# Mutational analysis of a minibinder interface with RimM

The target is ribosome maturation factor RimM from Campylobacterales, possibly a single domain of it: MGKTIKSMLQKNPDKIVIATVGKTFGFKGFLKLHIHSDFTEQFQKKRVWKSSRGDLEIESFDEKKSHVKFVGFDSLEVAKQLTHTKLFSSVDESRELCELGEDEFFWFDIFGLEIIENGEKLGVVKDIDRIAGTDYLQIETDPKLVESGSPKLFLIPYLDRYVLNVDIENREIETTGAKDILEAS

The starting design is a 70-residue minibinder: NKNKIRDQYSSSSHNKHRNRIIFLYAILVHLLDAFLSDPDVSPEDKKIARSAARILFRIFSREIEALEDQ

Predicted structure:
Amino acid sequence: MGKTIKSMLQKNPDKIVIATVGKTFGFKGFLKLHIHSDFTEQFQKKRVWKSSRGDLEIESFDEKKSHVKFVGFDSLEVAKQLTHTKLFSSVDESRELCELGEDEFFWFDIFGLEIIENGEKLGVVKDIDRIAGTDYLQIETDPKLVESGSPKLFLIPYLDRYVLNVDIENREIETTGAKDILEAS
Amino acid sequence: NKNKIRDQYSSSSHNKHRNRIIFLYAILVHLLDAFLSDPDVSPEDKKIARSAARILFRIFSREIEALEDQ
């Protein structure tokens, strides 16, 4: 059985792994931070983070090199104990701490939205894949279209060329040119 | 790109074969879009391109479906 981000969210909504602590760098307690989030700026905040090793407070974060220093871990020997530690967030914390710009949306708010093109439902967003810096919506094709010979899934590049409007409240994404992709599929 | 989606989530670790298939699908979508948008390409050649892409898209879609049903 395949796993989707929506399935994982429902399983652990309050335990989103947003980063994993990597190898030590230098002798003064710095570590590589493997970031699983587009919101790298959230690690600039000097707050207590829940982790797989209890609460950790970030002392400093170098965004360009993705190096982190935790309060109280001042040497190589002590800091390497943190390697493989997972940092956690939640959907509620993400909404409070991560700034969205105008017309920006979290991935978890895009799941399940209907694709509407020229008044026709093409399907629903099942998953999102990021390839070479572009996000692709994986669409579960509407059953009526599948019955008429369309494939059960297709991809829509999340680009202005295809995505006209995202309406979170009405749970719809208005598209153009996506029917052409579906029909070529 | 004016509309952006932001990932606060660790992407699911999908198997390497699935990721390769999705990558090829994405390349094909871009190539097809570029070809179909070119005014110098005849309608006949666009029809041929759609027909060729259909076969590959169906193969890719079935592979992804099979892997996600595992």

The binder's short N-terminal strand pairs with the target's backbone around Phe105 and leads into a loop beside target residues 36 to 38. Its first helix lies across RimM's Ile131, Tyr136 and Leu155, and its second meets Leu153 and the target's C-terminus.

All structures and binding changes described here are computed, not measured. Each candidate carries mutations in the binder and is compared with the reference, the best design up to that point.

## The strand and the helical face

The first candidate combines Arg6 to Glu, Ala26 to Ser and Phe57 to His, and is predicted to impair binding. In the reference, Arg6 forms a salt bridge with the target's Glu104 and lies against its Asp38, an unpromising setting for another acid. Ala26 rests on the target's Tyr136 and Phe57 on its Ala184 and Ser185, and both become more polar. The candidate cannot be placed reliably, so these explanations remain conjecture.

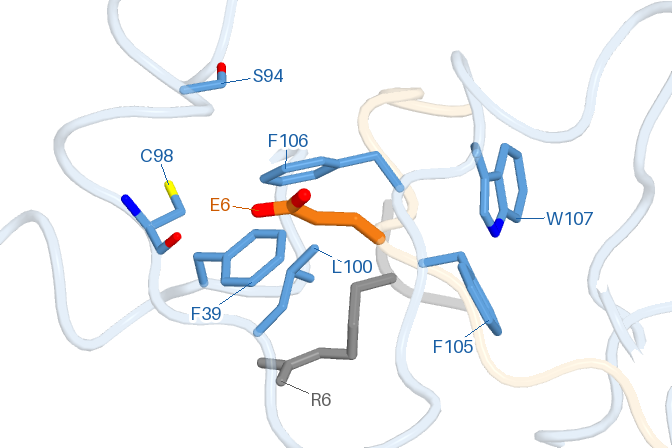
Arg6 to Glu overlaid on the reference pose, with the old side chain gray, the new one orange and target residues, including Phe39, Leu100 and Trp107, blue. Dashes in these pictures mark polar contacts in a single prediction; the discussion ignores those that don't recur across predictions.

Arg18 to Val, Asp33 to Ala and Arg58 to Ala are together disfavored by the calculation. The first two remove salt bridges, from Arg18 to the target's Asp127 and Asp129 and from Asp33 to its Arg161, whereas Arg58 only grazes RimM's Ser185. Lost charge pairing may contribute, but again no dependable pose emerges.

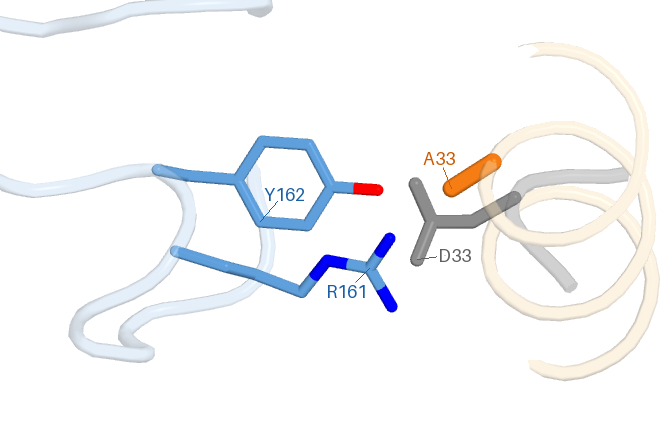
Asp33 to Ala, with the target's Arg161 and Tyr162.

Ile5 to Met with Arg6 to Phe is predicted to be tolerated. Ile5 sits among the target's Trp107, Ile110, Ile128 and Tyr158, where methionine would preserve hydrophobic character. Phenylalanine gives up the salt bridge at position 6 but might suit RimM's nearby Phe39 and Leu100. The pose is too uncertain to confirm either idea, and the reference stays.

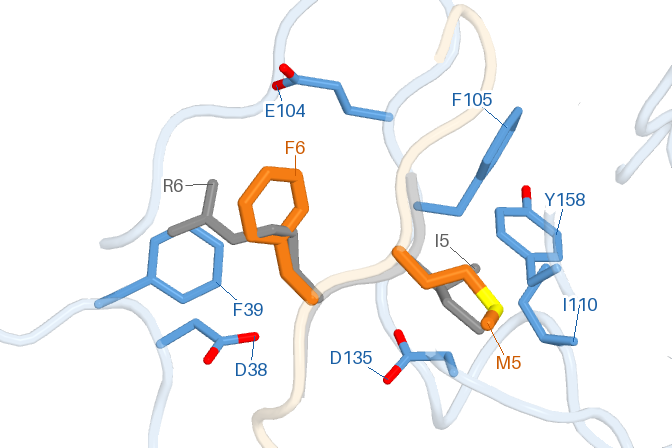
Arg6 to Phe and Ile5 to Met, with target residues including Phe39, Glu104, Ile110 and Tyr158.

Pairing Asp7 to Ser with Arg54 to Lys is expected to leave affinity about the same. Ser7 keeps the backbone hydrogen bonds to the target's Ser37 and Asp38 and the packing on its Trp107, suggesting little need for the carboxylate. Lys54, in the second helix, loses arginine's contact with RimM's Ala184 and merely brushes Glu183. Neither mutation is retained here.

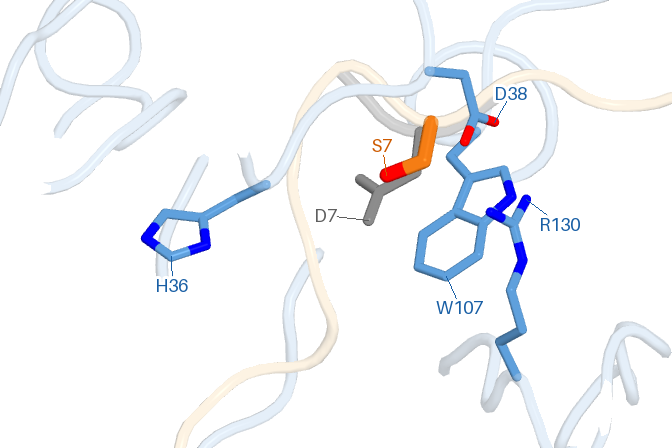
Asp7 to Ser, with the target's His36, Asp38, Trp107 and Arg130.

## The segments flanking the strand

A candidate with Asn3 to Arg, Asp7 to Ser and Ser11 to Asn is predicted to improve binding, and becomes the reference. Asn3 only packed on the target's Tyr158; the longer, charged arginine adds a salt bridge to Asp160 and hydrogen bonds to the backbone of Val163 and Leu164. Ser7 remains bonded to RimM's Asp38, and Asn11 exchanges a faint contact with the target's Trp107 for a hydrogen bond to Asp129. The added polar contacts are a plausible cause, though no single mutation can be credited.

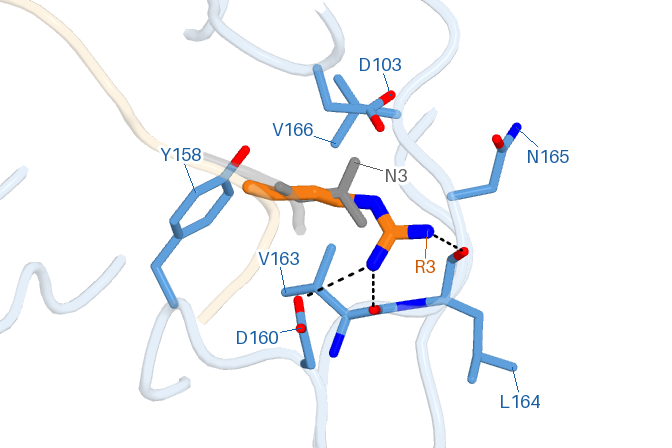
Asn3 to Arg, with target residues including Tyr158, Asp160, Val163 and Leu164.

Ser10 to Pro, made alone, is favored by the calculation and is carried forward. Serine scarcely reached the target's His36, whereas the proline ring packs against its Arg130. Proline also restricts the backbone and may help hold this loop in its bound shape.

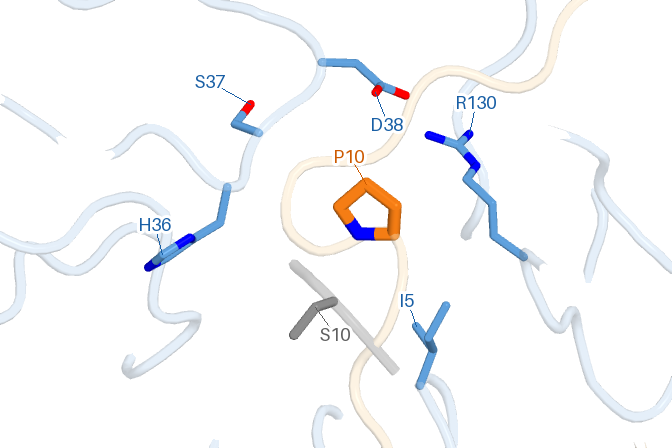
Ser10 to Pro, with target residues including His36 and Arg130.

The combination of Arg6 to Lys and Phe57 to Met is expected to reduce affinity. Lysine keeps the salt bridge with the target's Glu104 but loses the hydrogen bond to its Asp38 backbone. Methionine still touches RimM's Ala184 but no longer Ser185, perhaps covering less surface than a flat ring. The binder's Pro10 also leaves the target's Arg130, so several small losses may be adding up.

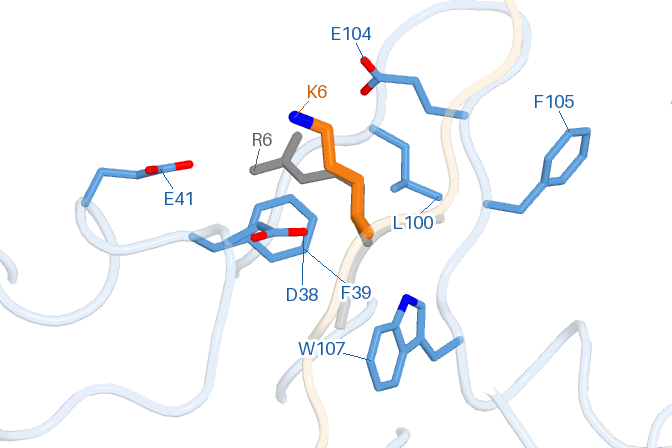
Arg6 to Lys, with target residues including Asp38, Phe39 and Glu104.

## The second helix and the connecting loop

Near the binder's C-terminus, Glu68 to Asn is predicted to be advantageous and enters the reference. Both side chains hydrogen-bond to the target's Gln138, so that contact does not explain the gain. In the starting model Glu68 lay near RimM's Asp127, and a neutral amide may relieve repulsion there. The binder's Arg54 and Glu65 also gain packing on the target's Ser185 and Leu153, respectively.

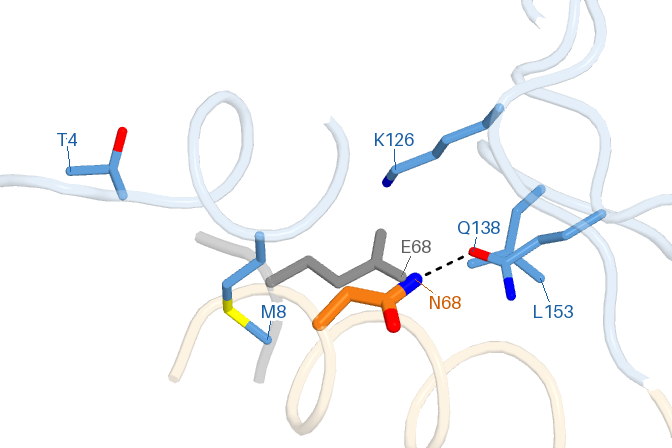
Glu68 to Asn, with target residues including Lys126, Gln138 and Leu153.

Tyr9 to Asn together with His14 to Lys is expected to enhance affinity, and both are kept. Tyrosine packed on the target's Ile16 and Trp107; asparagine instead hydrogen-bonds to its Val17 backbone, while the binder's Gln8 gains a backbone bond to RimM's Ser37. A smaller polar residue may let the loop settle more closely. Position 14 makes no stable contact before or after, but an indirect contribution cannot be excluded.

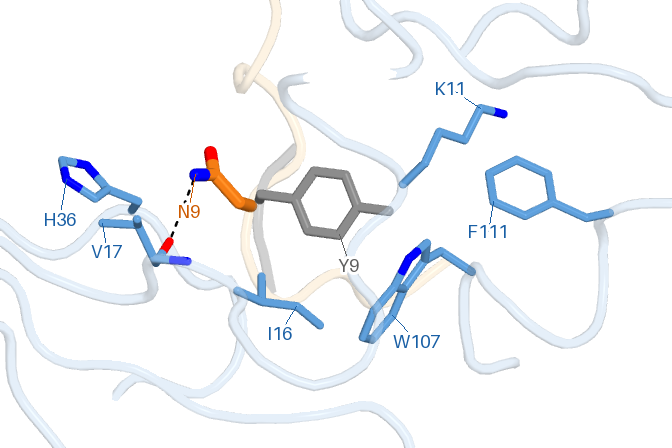
Tyr9 to Asn, with target residues including Ile16, Val17 and Trp107.

## Side chains facing the target's charged residues

Ile5 to Val, Arg6 to Lys and Asp33 to Glu are jointly predicted to be damaging. The shorter valine no longer reaches the target's Ile128, and the backbone bond to Arg130 disappears. Lysine loses RimM's Leu100 and the hydrogen bond to Asp38. Glu33 keeps the salt bridge with the target's Arg161 and adds a hydrogen bond to Tyr162, so looser packing along the strand seems the likelier cause.

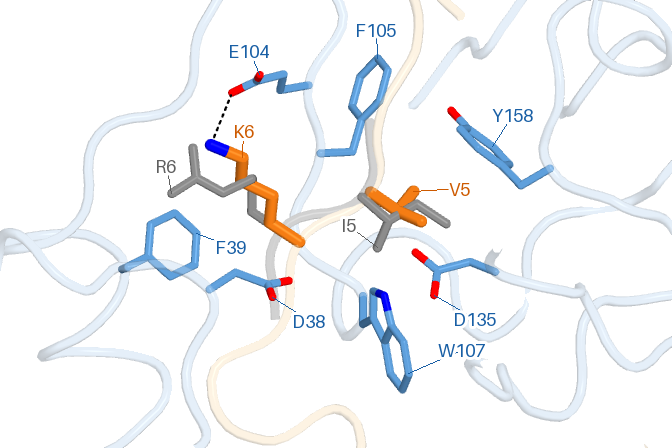
Arg6 to Lys and Ile5 to Val, with target residues including Glu104, Trp107 and Tyr158.

Little change in binding is predicted for Asn1 to Gln with Arg18 to Tyr. Gln1 gives up a hydrogen bond to the target's Tyr158 backbone and gains one to the Asp160 side chain. In the first helix, Tyr18 replaces salt bridges to RimM's Asp127 and Asp129 with packing on Asp129 and hydrogen bonds to it and Gln138. The exchanges appear to balance, and the reference stands.

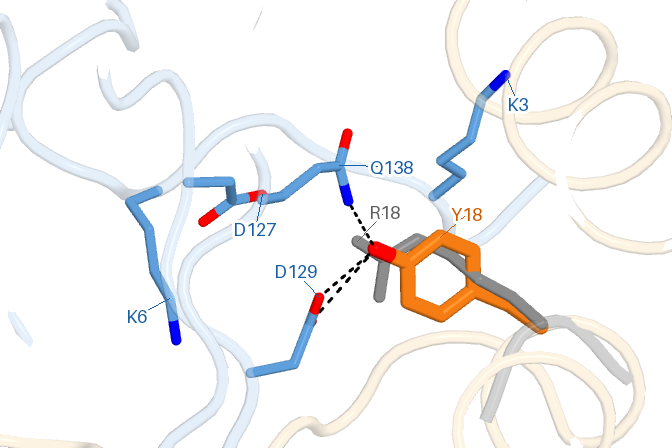
Arg18 to Tyr, with target residues including Asp127, Asp129 and Gln138.

On its own, Arg18 to Tyr is neither favored nor disfavored by the calculation. Tyrosine makes the same contacts, and the binder's Lys14 now forms a salt bridge with the target's Asp127, possibly compensating for the arginine. A positive charge at position 18 thus appears dispensable in this background, although Arg18 stays.

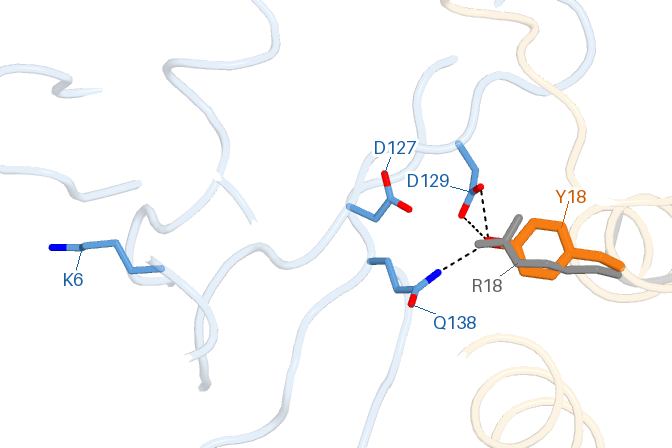
Arg18 to Tyr as a single mutation, with the target's Lys6, Asp127, Asp129 and Gln138.

The charge reversal Asp69 to Lys is predicted to be tolerated, without displacing the reference. Neither side chain makes a lasting contact with RimM, which probably explains the indifference.

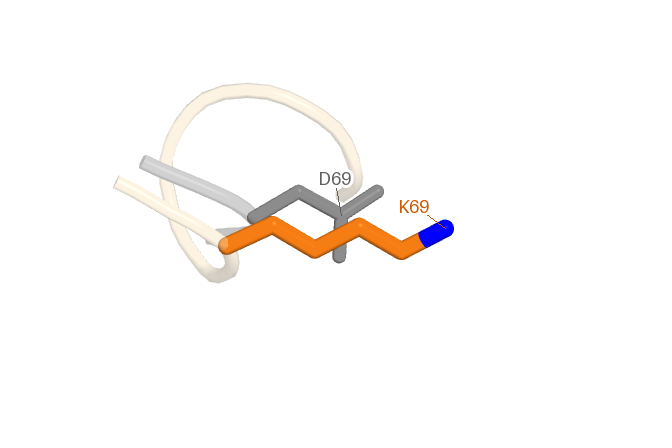
Asp69 to Lys, with no target residue near enough to be drawn.

Combining Arg6 to Lys with Arg18 to Tyr is expected to have little effect on affinity, and is not adopted. Lys6 again keeps the target's Glu104 while losing Leu100 and the Asp38 hydrogen bond, and Tyr18 again engages Asp129 and Gln138. Lysine can therefore be accommodated, which suggests that the accompanying mutations contributed to its earlier setbacks.

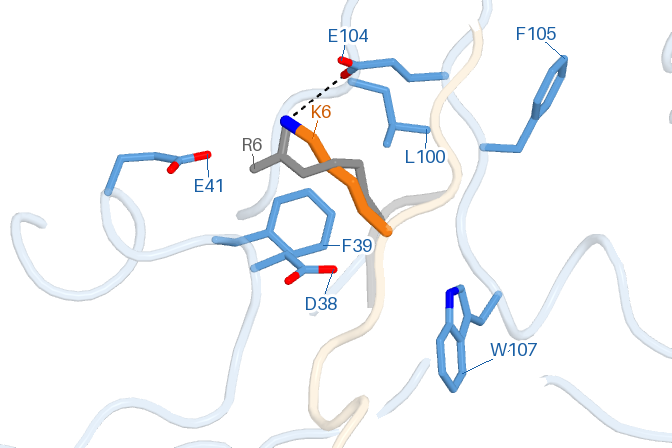
Arg6 to Lys, with target residues including Asp38, Glu104 and Trp107.

Arg3 to Leu, Ser13 to Gln and Arg54 to Lys are collectively predicted to be tolerated, leaving the reference in place. Leucine forfeits arginine's salt bridge and hydrogen bonds but packs on the target's Asp103, Tyr158 and Val163. Position 13 stays at the fringe of the interface, and Lys54 exchanges a hydrogen bond to RimM's Glu183 backbone for contacts with Ala184. Packing may substitute for charge at position 3, though the mutation is not isolated.

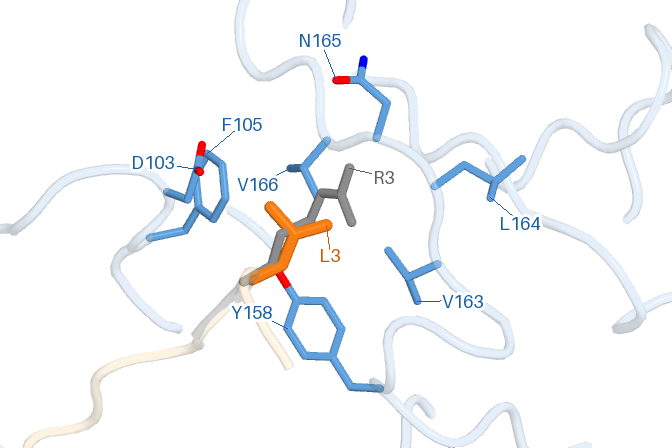
Arg3 to Leu, with target residues including Asp103, Tyr158 and Val163.

## What the RimM surface favors

The best design carries Asn3 to Arg, Asp7 to Ser, Tyr9 to Asn, Ser10 to Pro, Ser11 to Asn, His14 to Lys and Glu68 to Asn. It is predicted to bind far better than the starting design, with a confidently modelled interface.

Its sequence is: NKRKIRSQNPNSSKNKHRNRIIFLYAILVHLLDAFLSDPDVSPEDKKIARSAARILFRIFSREIEALNDQ

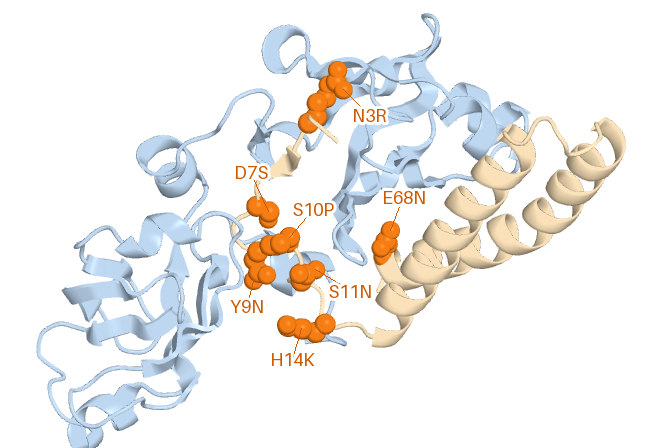
The final complex, with the target pale blue, the binder pale orange and side chains that differ from the start as orange spheres.

The predictions favor a binder strand paired with the target's Asp103, Phe105 and Trp107, with a hydrophobic side chain of isoleucine's size at position 5 and a long one, such as arginine, at position 6. Position 3 accepts arginine or leucine against RimM's Tyr158. In the binder's loop, the preferred combination has Ser7, Gln8, a small amide at position 9 and proline at position 10.

On the helices, the binder's Ile22, Phe23, Tyr25, Ala26 and Val29 supply packing, although only Ala26 is varied. The favored design keeps an acid at position 33 opposite the target's Arg161 and phenylalanine at position 57 against its C-terminus. Arginine or tyrosine serves at position 18, and asparagine is preferred to glutamate at position 68.

The predictions caution against an acid at position 6, valine at position 5, more polar residues at positions 26 and 57, methionine at 57, and removing the polar side chains at 18 and 33 together. Each of these warnings rests on combined mutations and is correspondingly tentative.